The target was a cupin domain-containing protein from Alphaproteobacteria, and the sequence used may be one domain of it: MSKVNLAQKLALFDSHWDPKVIADYNGNDIMVVKFVGEFPFHKHEETDDFFLILEGEVILDQEGGHSITLGVGELCVIPRGIVHRPRAEHEAKVLLIEPHGIANSGDGNENMAAPKDWI

The binder was a nanobody of 122 residues, numbered here sequentially along the chain, and its starting sequence was: QVQLQESGGGLVQAGGSLRLSCAVSGSNFRIIFNGWYRQAPGKQREFVASIWGLGVRDYRDSVKGRFTISRDNAKNTVYLQMNSLKPEDTAVYYCNAFVLLLDVSGTAKRYWGQGTQVTVSS

The two are predicted to dock like this:
């Protein structure tokens, strides 16, 4: 067993919208990521999205106009099939949890980015 | 600079098919996400389809089974194959690319094309 310090892991990278895997738990990746600006509206067919705010503020927009705002220590689970986008006016630090095996593409695409990097 | 160019729109009869293309050009970038969006007159722009990560594909419910997103990595081009078109699919279709700029400390930016008109006649 090994301890993970979130602040130390977050200090290892500066890129945004670029999740970094920090632990494996019951077939899930636990990741940290930095948000600033707006991710595009998107959905997931097979999995829910999990967002826990470590620093800053994140707004989650649902297509159609509904939005929620999350601050430090707050979390949200977005059900699969919901078209949504996260955004942050200032840099926010977020913990994500995502099941393994959902990212199987068959594409082999070097230019399709956001591969999961362990740190 | 990153640029997006859509093509392949046009007029088609209901039940017909079209294939939209979106070529992403430029230097020193890595694509995080490609998506297709559409906007009909008087309506909000809406999500249609996306491909991201290791090629995860997702679709708006109303187009699932009829539309297919795909990507040609050698050409940095994303496609939207639209089958069984309905008058309700009439809109301007916009390509989106969300990229990391490799020459700027991990900055991510969103780029839109100018749009391509798709008109489905009854």
């Amino acid at each position: 067993m090994s301890k993970v310090n979130l602040a130390q892991k977050l200090a290892l990278f500066d890129s945004h919208w670029d999740p970094k895997v920090i632990a494996d738990y019951n077939g899930n990746d636990i990741m940290v990521v930095k948000f600033v600006g707006e991710f595009p509206f998107h959905k997931h067919e097979e999995t829910d999205d999990f967002f826990l705010i470590l620093e800053g503020e994140v707004i989650l927009d649902q297509e159609g106009g509904h939005s929620i705002t999350l601050g430090v220590g707050e979390l949200c689970v977005i059900p699969r099939g919901i078209v949504h986008r996260p955004r942050a006016e200032h840099e926010a630090k977020v913990l994500l949890i995502e099941p393994h095996g959902i990212a199987n593409s068959g594409d082999g695409n070097e230019n399709m980015a956001a591969p999961k990097d362990w740190i | 600079q990153v640029q997006l160019q859509e093509s392949g729109g046009g007029l088609v009869q209901a039940g017909g098919s079209l294939r939209l293309s979106c070529a992403v050009s430029g230097s020193n970038f890595r694509i995080i996400f490609n998506g297709w969006y559409r906007q009909a007159p008087g309506k909000q722009r809406e999500f249609v389809a996306s491909i991201w990560g290791l090629g995860v594909r997702d679709y708006r419910d109303s187009v699932k089974g009829r539309f297919t997103i795909s990507r040609d990595n050698a050409k940095n081009t994303v496609y939207l194959q639209m089958n069984s078109l309905k008058p309700e699919d009439t809109a301007v279709y916009y390509c989106n690319a969300f990229v990391l700029l490799l020459d700027v400390s991990g900055t991510a930016k969103r780029y839109w094309g100018q749009g391509t008109q798709v008109t489905v006649s009854s």

Every structure and every change in binding described here was computed by a structure prediction model; nothing was measured in a laboratory.

The first step placed F33M in CDR1, and the target was predicted to find the variant an unchanged partner. In the starting design, the binder's Phe33 lay against Phe39, Pro40 and His42 of the target. Met33 kept the contacts with Pro40 and His42, while the neighboring binder residue Ile32 moved into contact with Phe39. Methionine is also large and nonpolar, which probably explains why the exchange cost little. With no predicted gain, Phe33 was retained.

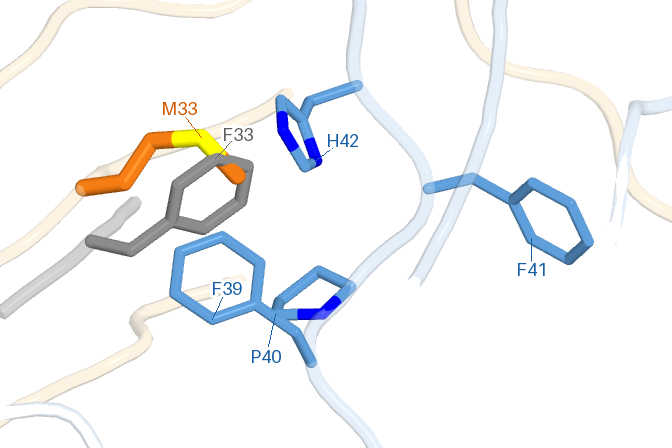
Close-up of F33M, with the old side chain in gray, the new one in orange and target residues Phe39, Pro40, Phe41 and His42 in blue. Only one of the repeated predictions is pictured each time, with dashes for its possible hydrogen bonds; the discussion ignores those that don't recur across predictions.

The second step tested F33Q at the same position, and given this mutation the model expected diminished binding. Phe33 again started from its nonpolar contacts with Phe39, Pro40 and His42. The glutamine variant was not placed reliably against the target, so its own contacts could not be read. A polar amide is likely a poorer match than phenylalanine or methionine for the hydrophobic surface of Phe39 and Pro40. The mutation was not carried forward.

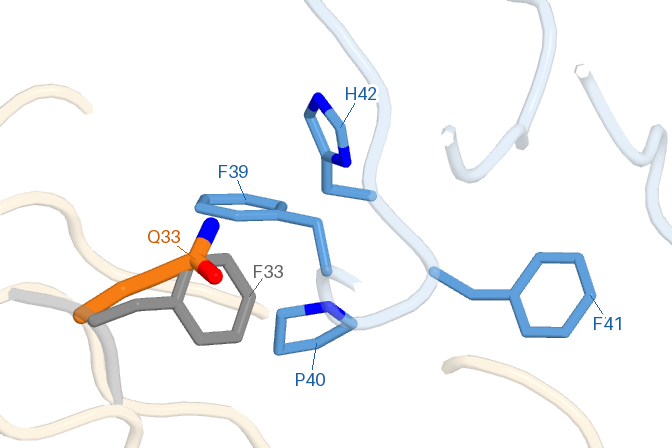
Close-up of F33Q, laid onto the earlier design's pose, with target residues Phe39, Pro40, Phe41 and His42.

The third step introduced R30Q, also in CDR1, and the variant was predicted to associate with the target less readily than the working design. Arg30 had made no lasting contact with the target, and the model gave no dependable placement for the Gln30 variant. The mutation removed a positive charge, but the contacts did not show why that should matter. Arg30 therefore stayed, for reasons the model left unexplained.

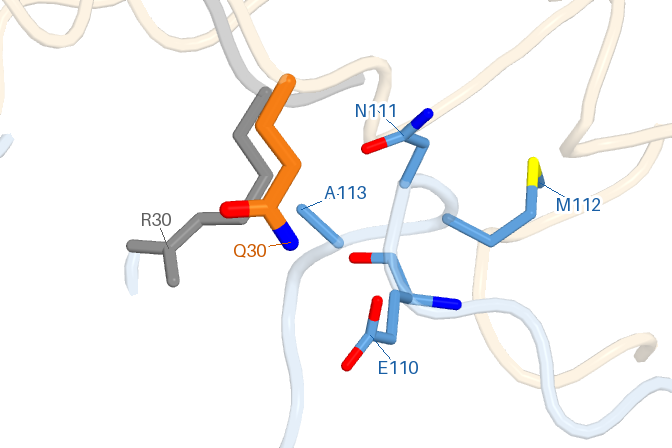
Close-up of R30Q, laid onto the earlier design's pose, with target residues Glu110, Asn111, Met112 and Ala113.

In the fourth step, D58L was engineered into CDR2 of the working design and was predicted to loosen binding to the target. The side chain of Asp58 had hydrogen-bonded to the backbone of the target's Glu45 and rested against Lys43 and His44. The leucine variant had no trustworthy pose to compare. Leucine cannot form a side-chain hydrogen bond and carries no charge to complement Lys43, which is a likely reason for the loss. Asp58 was kept.

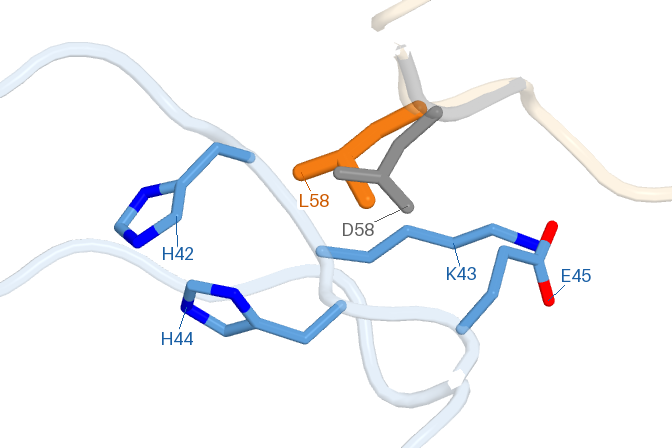
Close-up of D58L, laid onto the earlier design's pose, with target residues His42, Lys43, His44 and Glu45.

The fifth step introduced W52N into CDR2, and the binder was predicted to keep its affinity for the target. This was surprising from the contacts alone: Trp52 had covered Phe39, His42 and His44 of the target, whereas Asn52 made no stable contact. The large aromatic side chain apparently contributed less to predicted binding than its contacts suggested, though the model did not show what compensated for its loss. The working design kept Trp52.

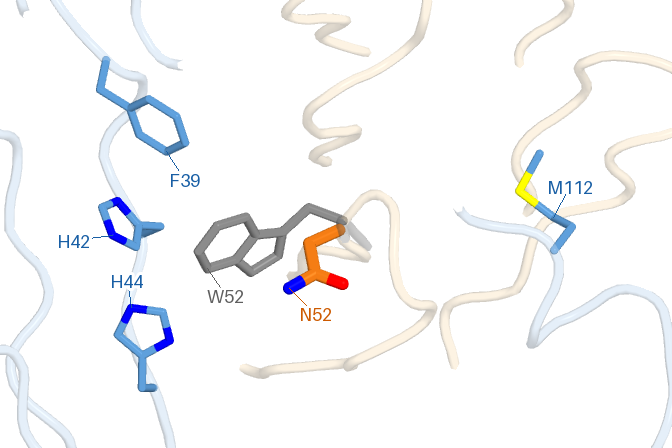
Close-up of W52N, with target residues Phe39, His42, His44 and Met112.

The sixth step exchanged a charged CDR2 residue for an aromatic one, R57F, and the target was predicted to find the result an unchanged partner. Arg57 had only grazed Ser105 and Asp107 of the target, and Phe57 made a similarly marginal approach to Asn109. Position 57 appeared to lie at the edge of the interface, where even a large change in chemistry had little to act on. Arg57 remained in place.

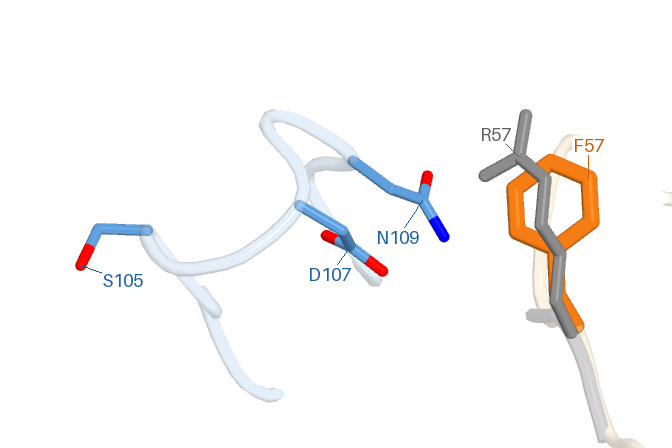
Close-up of R57F, with target residues Ser105, Asp107 and Asn109.

The seventh step made the mutation G53R in CDR2, and with it the model expected improved binding. Gly53 had come only marginally near Met112 and Ala113 of the target. Arg53 had an equally slight contact, now with Ala114. Arginine added length and a positive charge, but the contacts modelled at this step did not account for the gain. The mutation was carried forward, and the working design now contained Arg53.

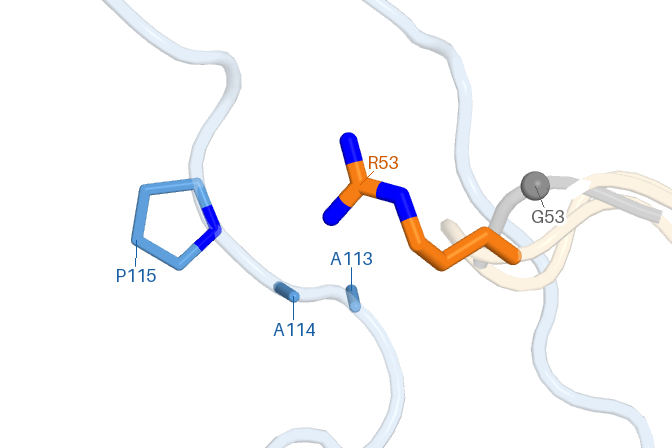
Close-up of G53R, with target residues Ala113, Ala114 and Pro115.

The eighth step returned to position 58 with D58W, and this variant was predicted to associate with the target far less readily than the working design. Asp58 still touched Lys43 and held its side-chain hydrogen bond to the backbone of Glu45. No reliable pose was obtained for the tryptophan variant. Like leucine, tryptophan lacks the negative charge of aspartate, and it is also much bulkier, which may have made the substitution harder to accommodate. Asp58 was retained.

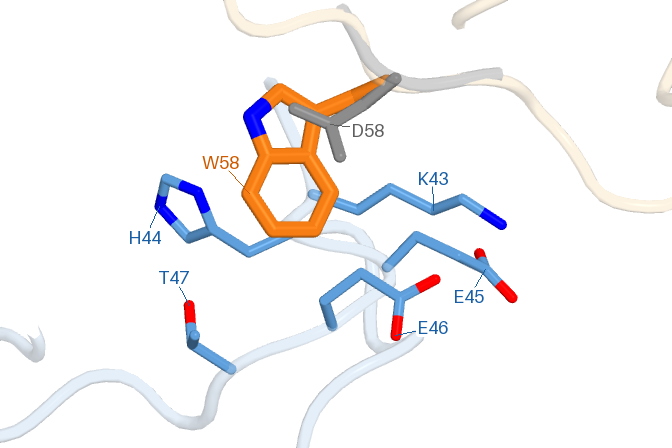
Close-up of D58W, laid onto the earlier design's pose, with target residues Lys43, His44, Glu45, Glu46 and Thr47.

In the ninth step, G55K was engineered into CDR2 of the working design and was predicted to loosen binding to the target by a large margin. Gly55 had made only a glancing contact with the target's Asn104, and the lysine variant could not be positioned with confidence. Glycine has no side chain, so a long, charged replacement may have been too large for the space available. Gly55 was left unchanged.

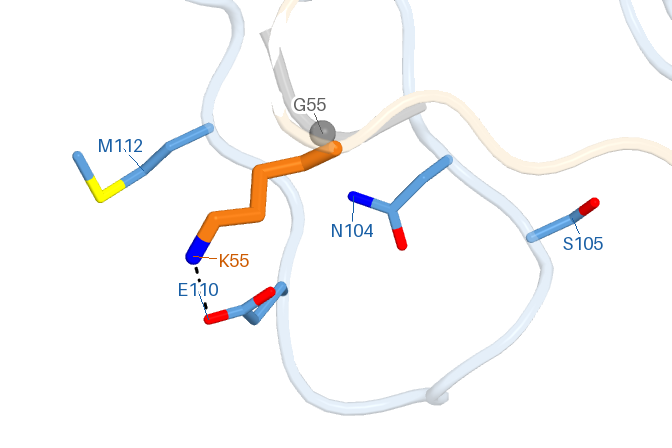
Close-up of G55K, with target residues Asn104, Ser105, Glu110 and Met112.

The tenth step introduced F98L into CDR3, and it was predicted to lower the binder's affinity for the target greatly. Phe98 had contacted Trp17, Phe39 and Pro40, a largely aromatic and nonpolar patch of the target. The position of the leucine variant was too uncertain to interpret. Leucine is hydrophobic but smaller and not aromatic, so it probably filled this patch less well. The working design kept Phe98.

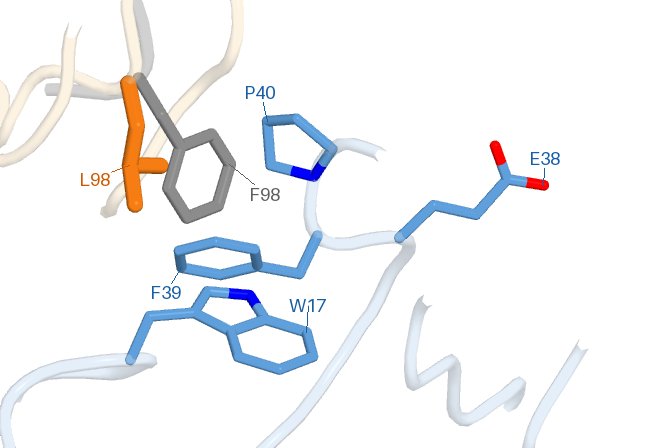
Close-up of F98L, laid onto the earlier design's pose, with target residues Trp17, Glu38, Phe39 and Pro40.

The eleventh step removed a charged side chain from CDR3 through R110G, and the target was predicted to find the variant a far tighter partner. Arg110 had formed a salt bridge with Glu38 and touched Pro40, but it also sat close to the target's Arg85, which has the same charge. Gly110 made no lasting contact, while the binder's Leu54 gained one with Ala113. Relief from the repulsion by Arg85 may have outweighed the lost salt bridge. The mutation was carried forward alongside Arg53.

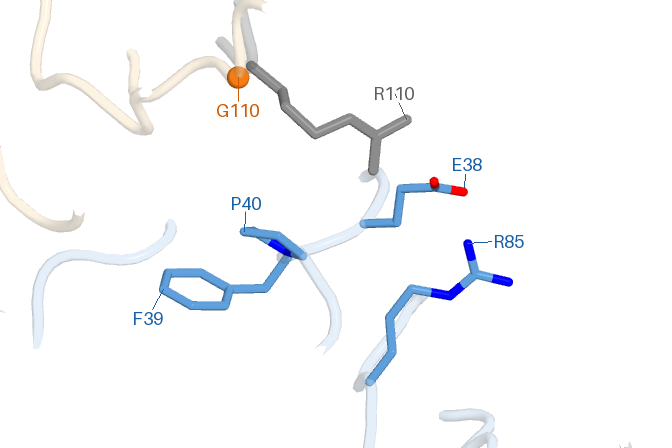
Close-up of R110G, with target residues Glu38, Phe39, Pro40 and Arg85.

The twelfth step tested L100R in CDR3, and given this mutation the model expected improved binding. Leu100 had made no steady contact with the target. The side chain of Arg100 hydrogen-bonded to the backbone of His16 and Trp17 and lay against Asp18, whose negative charge complements arginine. These new polar contacts are the likely source of the gain. Elsewhere, the binder's Lys64 came close to the similarly charged Lys43, a possible small cost. Arg100 joined Arg53 and Gly110 in the working design.

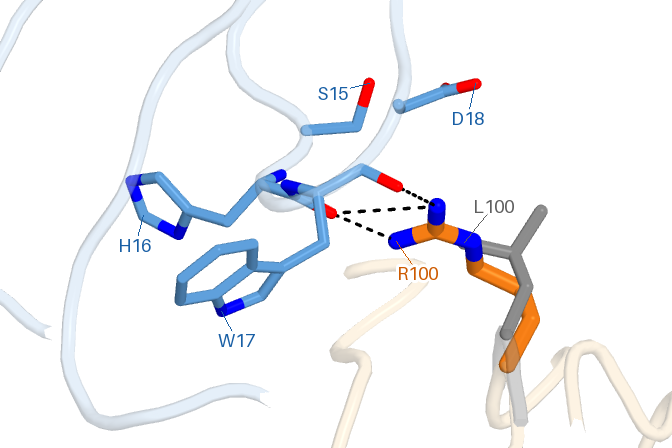
Close-up of L100R, with target residues Ser15, His16, Trp17 and Asp18.

The thirteenth step made the conservative mutation V56L in CDR2, and the variant was predicted to associate with the target as readily as the working design. Val56 had rested against Ala103 of the target; Leu56 contacted the adjacent Ile102 instead. One small nonpolar contact replaced another, which fits the absence of a clear change. Val56 was kept.

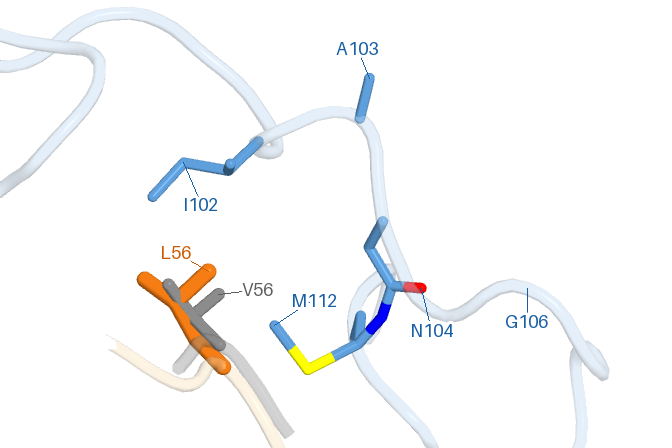
Close-up of V56L, with target residues Ile102, Ala103, Asn104, Gly106 and Met112.

In the fourteenth step, Y59F was engineered into CDR2 of the working design and was predicted to preserve binding to the target. The contact at this position was a hydrogen bond from the binder's own backbone to Lys43, and it remained in the variant. Only the tyrosine hydroxyl had been removed, and it had no recorded contact with the target. Tyr59 stayed in the working design.

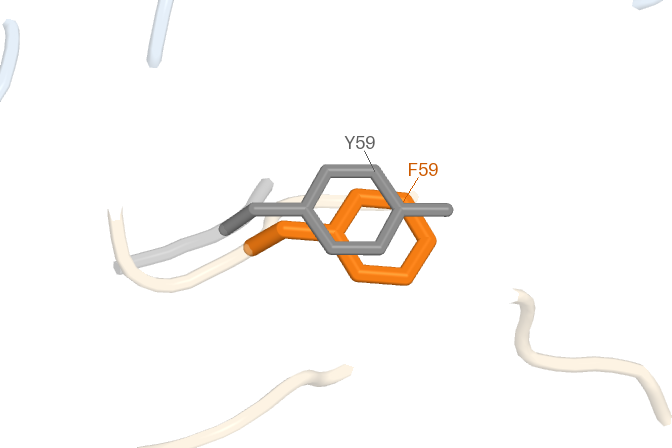
Close-up of Y59F, where no target residue is close enough to be drawn.

The fifteenth step went further with Y59A, and the binder was again predicted to keep its affinity for the target. Ala59 retained the backbone hydrogen bond to Lys43 even though the whole aromatic ring was gone. The side chain therefore seemed to contribute little to recognition. The mutation was not carried forward.

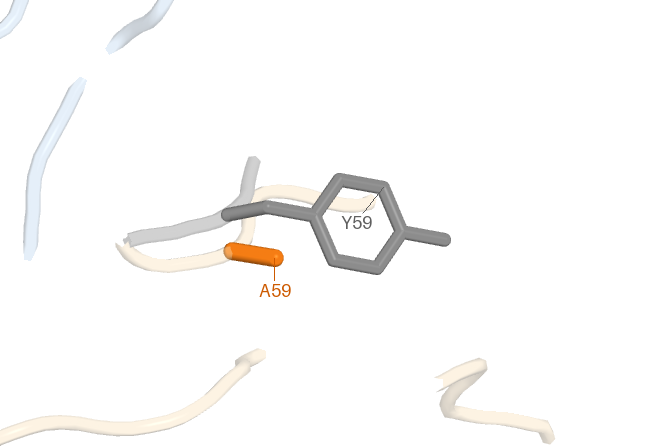
Close-up of Y59A, where no target residue is close enough to be drawn.

The best design overall was thus the starting nanobody with G53R + R110G + L100R, predicted to bind far better than the original: QVQLQESGGGLVQAGGSLRLSCAVSGSNFRIIFNGWYRQAPGKQREFVASIWRLGVRDYRDSVKGRFTISRDNAKNTVYLQMNSLKPEDTAVYYCNAFVRLLDVSGTAKGYWGQGTQVTVSS

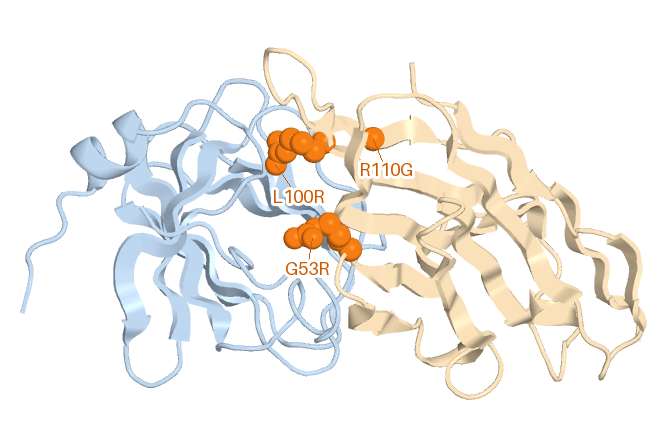
The whole final complex, with the target in pale blue, the binder in pale orange and the side chains that differ from the start as orange spheres.

Taken together, the predictions favored a binder that presents nonpolar side chains to the target's Trp17, Phe39 and Pro40. Phe98 appeared to need its full aromatic bulk there, since leucine was predicted to be much worse. Position 33 was more tolerant, accepting methionine but not glutamine. Trp52 also covered this region, yet its replacement by asparagine had no clear predicted effect, so a broad contact was not necessarily an important one.

Near Lys43 and Glu45, the predictions favored keeping Asp58, whose side chain combines a negative charge with a hydrogen bond to the target backbone; both large hydrophobic replacements were unfavorable. At position 59 the backbone made the contact, leaving the side chain open to change. The framework residues Tyr37, Phe47, Arg60, Asp61 and Lys64 also contacted the target in the final model, but none was tested by mutation.

Positive charge was useful only in the right place. Arg100 suited the stretch from His16 to Asp18, whereas Arg110, close to Arg85, was better replaced by glycine. Arg53 was favorable as well, and in the final model it formed a salt bridge with Glu110, although that contact was absent when the mutation was first introduced. The predictions also advised against a lysine at position 55 and against losing Arg30, the latter without a visible reason. Positions 56 and 57 tolerated the changes tried and offered no predicted gain.